# Fitting an antibody to an antitoxin's toxin-binding domain

A phenylalanine sits one place from the end of the target chain, on a loop that follows a helix. It is the most distinctive residue of this site on the Antitoxin Xre/MbcA/ParS-like toxin-binding domain-containing protein.

The target sequence: MTTKPLAEMYEELKQLRREGDSAGLDALVRKAMGMGIPGLPESPAGFVRQLDIRALAERVFGDPARAEGWLNRPNTSLSGQRPADLLHDDLGAAVVRETLEQIDHGIFA

The starting binder, an antibody Fv: VH: QVQLVQSGAEVKKPGASVKVSCKAFGYTFTRYAIHWVRQAPGQGLEWVGWILPSNGDTNYAQKFQGRVTMTRDTSISTAYMELSRLRSDDTAVYYCARLDSKGMGFNIWGQGTMVTVSS VL: DIQMTQSPSSVSASVGDRVTIACRASESVDWFLNWYQQRPGKAPQLLIYAADSLHSGVPSRFSGSGSGTDFTLTINSLQPEDFATYYCQQGDKAPLTFGGGTKLEIK

Structure prediction before any mutation:
């Protein structure tokens, strides 16, 4: 699976959540789980967690491209890891969330 | 309207301390960090540190560690910066500033507080 | 600490001119680069954030560009009110650091 279908699916998820379309969201999650897409969690709860983190990054930076850039940039405060690489792990996702919350509160400006 | 209003000018002798206040208006004070930036006469801008009003966490530039203390009083939406053991090269205008809602550049600044240290 | 180097330290120009100010970071700050205008006796005012995004109310004759280590502020069609000192500032890593400033003088 290429990264383009995953990115399109992520945008669809955001739109379905904005519209409150729970049936559409369930259908998209089922489709994604059935496709075995690399990097997606094996559970609906894990999937929602990763979506929530990416949505938070977009809110913090105010621009999807900048949020994606930050998520894929090696970060020295994360021991040189890319934030995106931590999102497959509950502890790693919590670290990324805390970092984004700090930026959102104007700490790393 | 979002605004930061600072205390008035101070004249101090070397060895003394000064405490500058910064009162916030028009937004939830505990939501955003307050940064302090100073500017010596005719010189550029120098970051001193930040305080997060919600929990009192601080981060100070190494140059000021041990001499600066940042505090806040959430009941009156006011942040403070205290600088001790003053010397003449601490003479500067001290600004408090806040980032915009996206955490990107300082778009809200206090009017500045001139601190003069002279014998 | 990330050192921010501005050039030139001062520039003299006429109304209507195009002025370009450079800012270089000692290590990459990605797009975490802001520009400020400061008039004498006043607090700095944000012009550009995130390297190239115009702050609300800033005239479109101001623009920013660059990423990583090399950044530029451009003022097209200089106006009398643009007579001020300009600072770049990185917001990527503490301690937050500013360039040394560029004083813009109108001939």
């Amino acid at each position: 699976m290429t990264t383009k279908p995953l990115a399109e699916m992520y945008e669809e998820l955001k739109q379905l959540r904005r519209e409150g379309d729970s049936a559409g969201l369930d259908a998209l999650v089922r489709k994604a789980m059935g496709m075995g897409i690399p990097g997606l969690p094996e559970s609906p709860a894990g999937f929602v967690r990763q979506l929530d983190i990416r949505a938070l990054a977009e809110r913090v930076f105010g621009d999807p491209a900048r949020a994606e850039g930050w998520l894929n940039r090696p970060n020295t405060s994360l021991s040189g890891q890319r934030p995106a690489d931590l999102l497959h792990d509950d502890l790693g996702a919590a670290v990324v969330r805390e970092t984004l919350e700090q930026i959102d509160h104007g700490i790393f400006a | 309207q979002v605004q930061l209003v600072q205390s008035g000018a101070e004249v101090k002798k070397p060895g003394a301390s000064v405490k500058v206040s910064c009162k916030a208006f028009g937004y939830t004070f505990t939501r955003y960090a307050i940064h302090w930036v100073r500017q010596a006469p005719g010189q550029g801008l120098e970051w001193v540190g930040w305080i997060l009003p919600s929990n009192g966490d601080t981060n100070y530039a190494q140059k000021f560690q041990g001499r600066v203390t940042m505090t806040r009083d959430t009941s009156i939406s006011t942040a403070y910066m205290e600088l001790s053991r003053l010397r003449s090269d601490d003479t500067a205008v001290y600004y408090c500033a806040r980032l915009d809602s996206k955490g990107m550049g300082f778009n809200i600044w206090g009017q500045g507080t001139m601190v003069t240290v002279s014998s | 600490d990330i050192q921010m180097t501005q050039s030139p330290s001062s520039v003299s120009a006429s109304v209507g001119d195009r002025v370009t100010i450079a800012c270089r970071a000692s290590e990459s700050v990605d797009w975490f680069l802001n520009w400020y205008q400061q008039r004498p006796g006043k607090a700095p005012q944000l012009l550009i954030y995130a390297a190239d995004s115009l702050h609300s109310g800033v005239p479109s004759r101001f623009s920013g560009s660059g990423s990583g280590t090399d950044f530029t502020l451009t003022i097209n069609s200089l106006q009398p009110e643009d007579f001020a000192t300009y600072y770049c500032q990185q917001g990527d890593k503490a301690p937050l650091t500013f360039g040394g400033g560029t004083k813009l003088e109108i001939k």

Every structure and binding outcome here is computed rather than measured. Residues are numbered sequentially along each chain, without an antibody numbering scheme. Each mutant is made from, and compared with, the best design so far, called the baseline.

## The charged and polar contacts

Does histidine in place of heavy-chain Arg31, with glutamine in place of light-chain Phe32, help or hurt? Neither, by prediction, and the baseline stays. Arg31, in CDR-H1, forms a salt bridge with target Asp104, while Phe32, in CDR-L1, rests against target Phe61 and Trp70. The mutant cannot be placed reliably on the target, so the tie is weak evidence that either contact is dispensable.

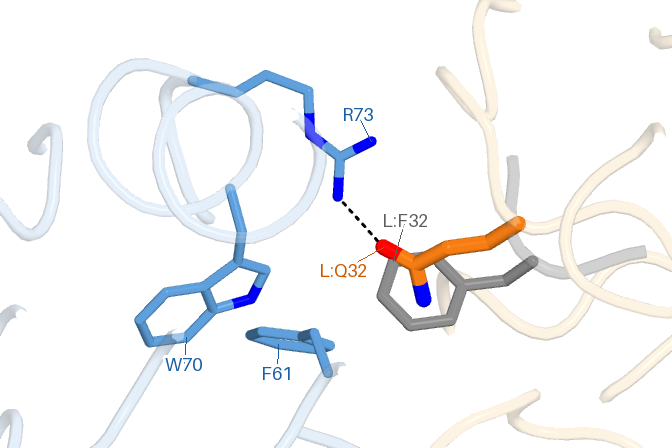
Glutamine (orange) in place of light-chain Phe32 (gray), with target Phe61, Trp70 and Arg73 in blue. The close-ups each come from a single predicted structure, whose polar contacts are dashed; a bond that most other predictions lack is treated as absent in the text.

Is binding diminished with serine in place of light-chain Asp92? No, predicted binding is about the same, and the baseline is kept. This CDR-L3 aspartate pairs with target Arg73, whereas serine only grazes target Thr76, Ser77, Phe108 and Ala109. Heavy-chain Met104 gains contact with target Phe61, which may offset the lost salt bridge.

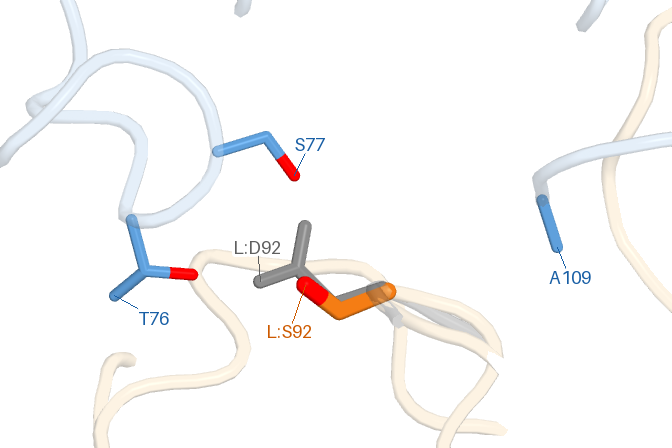
Serine in place of light-chain Asp92, with the old binder laid onto the new pose beside target Thr76, Ser77 and Ala109.

Could lysine in place of light-chain Ser53 give the binder a tighter hold? No, a looser hold is predicted. The serine, in CDR-L2, hydrogen-bonds to target Arg66. The mutant's pose is uncertain, but a long, positive side chain is plausibly a poor neighbor for an arginine.

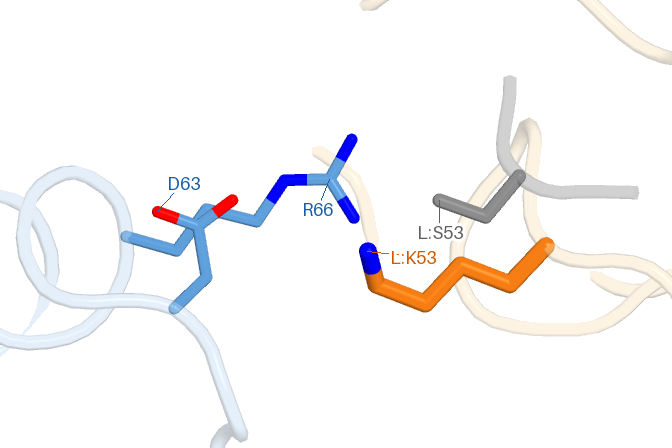
Lysine in place of light-chain Ser53, with target Asp63 and Arg66.

Briefly, what does tryptophan in place of heavy-chain Lys102 do to binding? It impairs it in the model. The lysine, in CDR-H3, lies against target Gly62. A rigid indole may not fit where a flexible chain does, though no dependable structure of the mutant is available to confirm this.

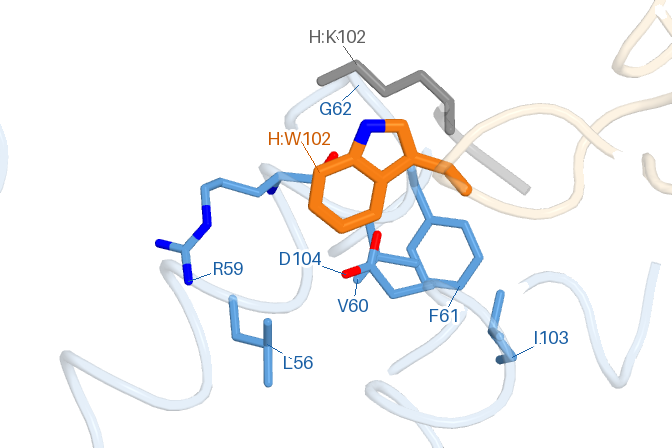
Tryptophan in place of heavy-chain Lys102, laid onto the earlier design's pose, with target residues including Val60, Phe61 and Gly62.

## Around target Ile107, Gly62 and Arg73

With phenylalanine in place of heavy-chain Leu52 and isoleucine in place of light-chain Val29, does the antibody bind more or less avidly? More avidly, the prediction suggests, and this mutant becomes the baseline. In CDR-H2, leucine touches target Ile107, while phenylalanine reaches both Ile107 and His105. Light-chain position 29 only brushes target Arg73 with either side chain.

Elsewhere, heavy-chain Arg31 gains a backbone hydrogen bond to target His105, heavy-chain Ala33 settles against target Gly106, and heavy-chain Asn59 bonds to the backbone of target Phe108. The broader ring may seat the target's terminal loop better, but the replacements arrive together, so neither can take the credit alone.

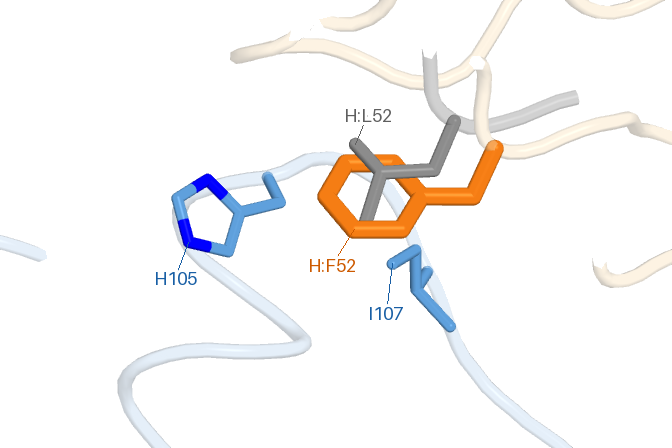
Phenylalanine in place of heavy-chain Leu52, with target His105 and Ile107.

Does glutamate in place of heavy-chain Lys102, with valine in place of light-chain Leu96, help or hurt? It hurts predicted binding. In the baseline, the lysine lies along target Phe61 and Gly62, and the leucine, in CDR-L3, meets target Phe108. The mutant has no trustworthy pose. The reversed charge, the shortened hydrophobic side chain or both could be responsible.

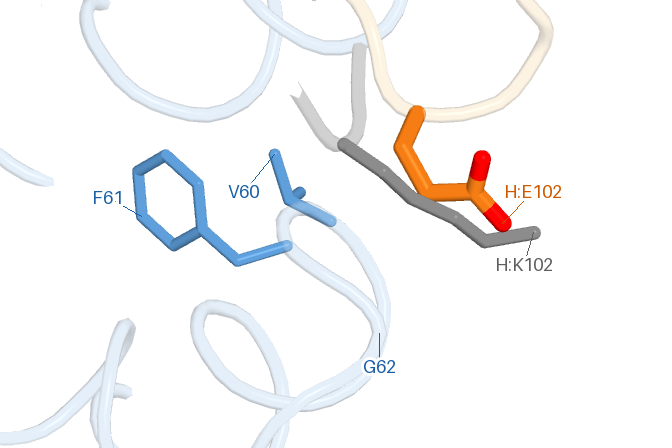
Glutamate in place of heavy-chain Lys102, with target Val60, Phe61 and Gly62.

Is binding diminished with glycine in place of light-chain Asp30? No, it is predicted to be enhanced, and the glycine is carried forward. The CDR-L1 aspartate presses against target Arg73 and forms a salt bridge with it, while glycine hardly reaches it. Heavy-chain Ala33 also loses its packing against target Gly106, and heavy-chain Trp50 and Asn59 lose hydrogen bonds to the backbone of target Phe108.

These losses do not explain the gain. One possibility is that glycine, which allows backbone angles that other residues disfavor, lets the loop relax.

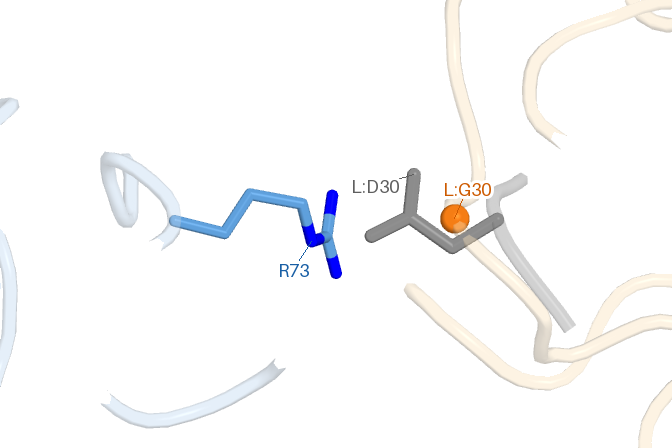
Glycine in place of light-chain Asp30, with target Arg73.

## The heavy chain and the target's terminal loop

Could valine in place of heavy-chain Leu99 tighten the hold on the target? No, the modelled hold is far looser. At this CDR-H3 position, both side chains contact target Gly106 and Phe108, so the contacts alone do not account for the drop. Valine is shorter and branches nearer the backbone, and may fill the space less well.

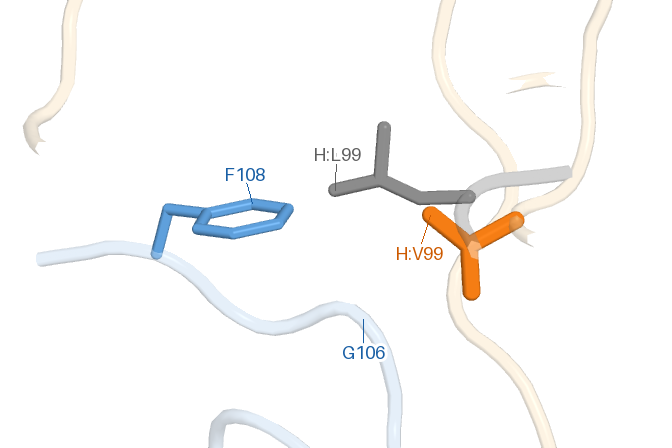
Valine in place of heavy-chain Leu99, with target Gly106 and Phe108.

In short, what do leucine in place of heavy-chain Phe52 and glutamate in place of light-chain Ala94 do to binding? They are predicted to impair it severely. The phenylalanine covers target His105 and Ile107, and the CDR-L3 alanine touches target Phe108. No reliable arrangement emerges for the mutant. Returning to leucine may give up the His105 contact, and glutamate would bring bulk and charge beside a nonpolar ring, but the effects cannot be separated.

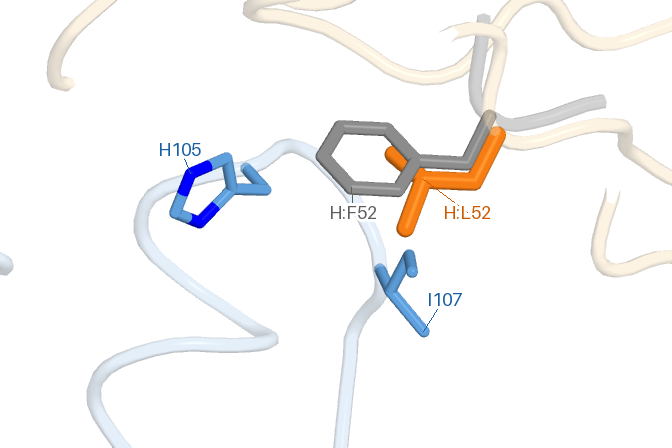
Leucine in place of heavy-chain Phe52, with target His105 and Ile107.

With glutamine in place of heavy-chain Met104, is the target bound more or less avidly? Far less avidly, by prediction. This CDR-H3 methionine nestles among target Ile103, Gly106 and Phe108, whereas glutamine merely skims target Ala109. The side chains are similar in length, which suggests that the position needs methionine's nonpolar character.

The neighbors shift too. Heavy-chain Phe52 loses target Ile107, which heavy-chain His35 and Leu99 now touch. Heavy-chain Arg31 trades its hydrogen bond with target His105 for one to the backbone of target Asp104, and heavy-chain Ser101 loses its bond to the backbone of target Val60.

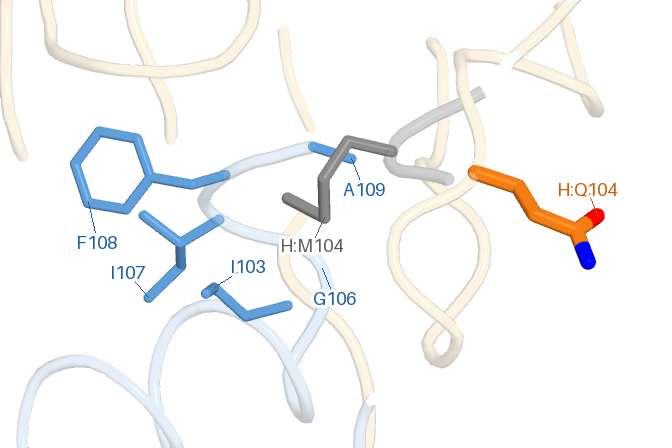
Glutamine in place of heavy-chain Met104, with target Ile103, Gly106, Ile107, Phe108 and Ala109.

Does isoleucine in place of both heavy-chain Ser101 and heavy-chain Met104 help or hurt? It hurts badly in the model. The serine fits against target Val60 and Ile103 and hydrogen-bonds to the Val60 backbone, while the methionine contacts target Ile103, Gly106 and Phe108. Isoleucine has neither the hydroxyl of one nor the flexible reach of the other. Either loss could matter, and the mutant's placement is too uncertain to say which.

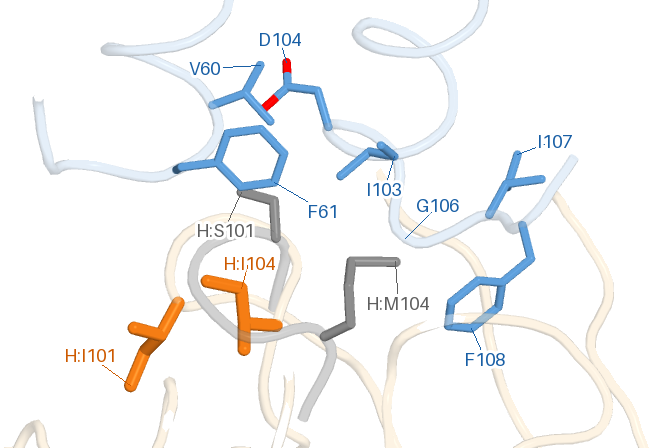
Isoleucine in place of heavy-chain Ser101 and Met104, laid onto the earlier design's pose, with target residues including Val60, Ile103, Gly106 and Phe108.

## The light chain beside target Arg66 and Phe108

Is binding diminished with arginine in place of light-chain Tyr49? Yes, computed binding is greatly diminished. This framework tyrosine makes only glancing contact with target Arg66, too little to explain the loss, and the mutant lacks a credible pose. Repulsion between the arginines is a reasonable guess, and would echo the result with lysine at light-chain position 53.

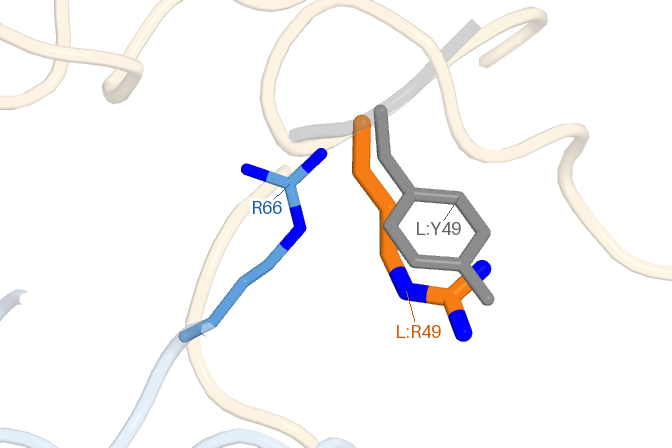
Arginine in place of light-chain Tyr49, with target Arg66.

Could tyrosine in place of light-chain Gly91 give a tighter hold? No, a much looser one is expected. The CDR-L3 glycine has no consistent contact with the target, while tyrosine reaches target Phe108. Heavy-chain Trp50 and Asn59 regain hydrogen bonds to that residue's backbone, and heavy-chain Met104 picks up target Phe61.

However, heavy-chain Ser101 loses its hydrogen bond to target Val60 and its packing against target Val60 and Ile103. The added ring may push CDR-H3 out of position, at a cost that the new contacts do not repay.

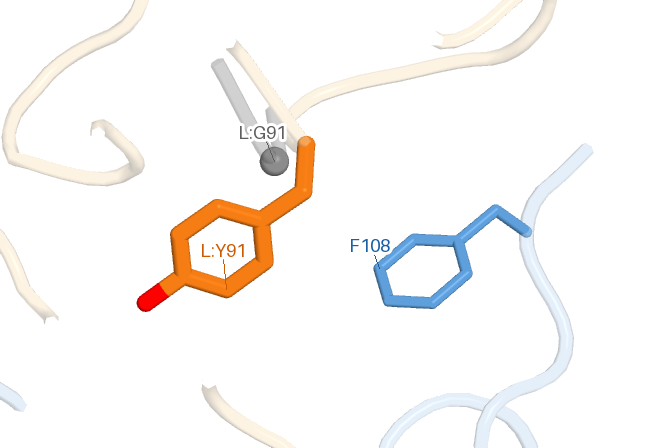
Tyrosine in place of light-chain Gly91, with target Phe108.

Briefly, how does glycine in place of light-chain Ala94 affect binding? It improves predicted binding, and this mutant becomes the baseline. Alanine's methyl group sits against target Phe108, whereas glycine scarcely touches it. No new contact explains the gain, but the ring may benefit from extra room, or CDR-L3 from extra flexibility. Either reading fits the poor result of the earlier mutant that includes glutamate here.

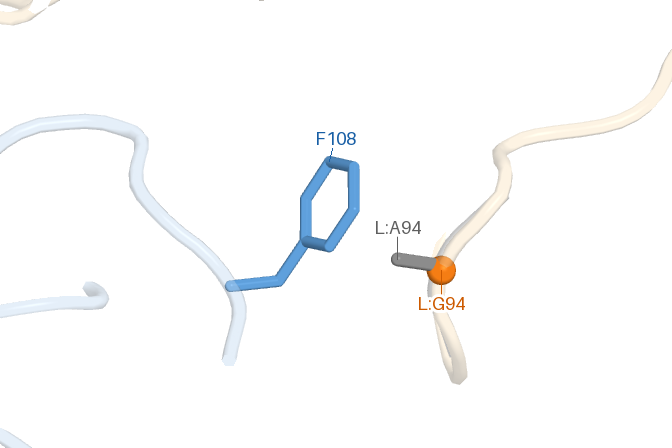
Glycine in place of light-chain Ala94, with target Phe108.

With glycine in place of light-chain Leu96, does the antibody bind more or less avidly? Much less avidly, according to the model. The leucine lies against target Phe108, and without it the complex cannot be modelled with confidence. Removing the side chain probably takes away a wall of the pocket around the ring, consistent with the setback in the double mutant carrying valine here.

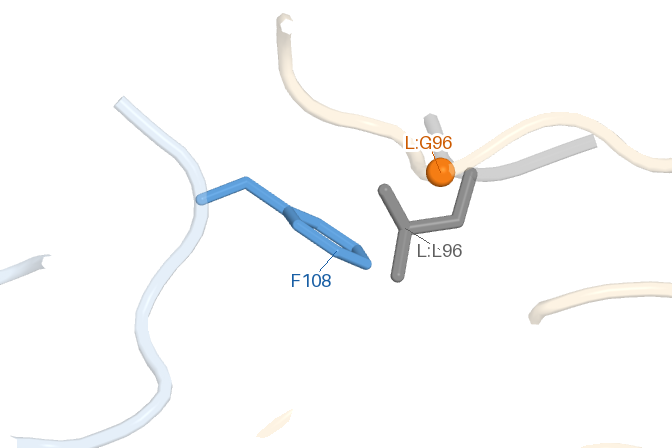
Glycine in place of light-chain Leu96, with target Phe108.

## The whole interface

The best design overall carries phenylalanine in place of heavy-chain Leu52, isoleucine in place of light-chain Val29, and glycine in place of both light-chain Asp30 and Ala94. It is predicted to bind far better than the starting design, with moderate confidence in the modelled interface.

Its sequence: VH: QVQLVQSGAEVKKPGASVKVSCKAFGYTFTRYAIHWVRQAPGQGLEWVGWIFPSNGDTNYAQKFQGRVTMTRDTSISTAYMELSRLRSDDTAVYYCARLDSKGMGFNIWGQGTMVTVSS VL: DIQMTQSPSSVSASVGDRVTIACRASESIGWFLNWYQQRPGKAPQLLIYAADSLHSGVPSRFSGSGSGTDFTLTINSLQPEDFATYYCQQGDKGPLTFGGGTKLEIK

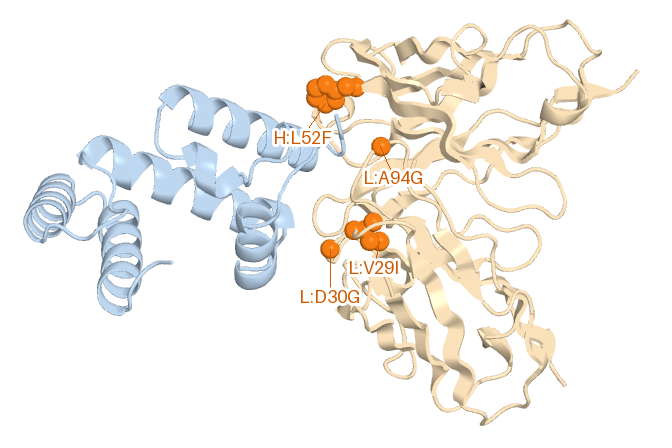
The final complex, with the target pale blue, the binder pale orange and the side chains that differ from the start as orange spheres.

What does this target want from a binder? The predictions favor a well-fitted, largely nonpolar pocket for target Phe108, lined by heavy-chain His35, Trp47, Trp50 and Met104 and light-chain Leu96, with glycine at light-chain positions 91 and 94. They also favor leucine at heavy-chain position 99, against target Gly106. An aromatic ring at heavy-chain position 52, over target His105 and Ile107, and a small hydrogen-bond donor at heavy-chain position 101, beside target Val60, appear suitable, though neither is tested alone.

Around this core, the favored design keeps heavy-chain Lys102 and light-chain Trp31 and Phe32 against target Phe61, and meets target Arg66 with light-chain Asp52 and Ser53. Individual salt bridges to target Arg73 seem less important, and glycine is preferred to aspartate at light-chain position 30. The predictions argue against positive charges near target Arg66, bulky rings at light-chain position 91 or heavy-chain position 102, and shorter or more polar substitutes for the leucines and methionine that cradle the target's terminal loop.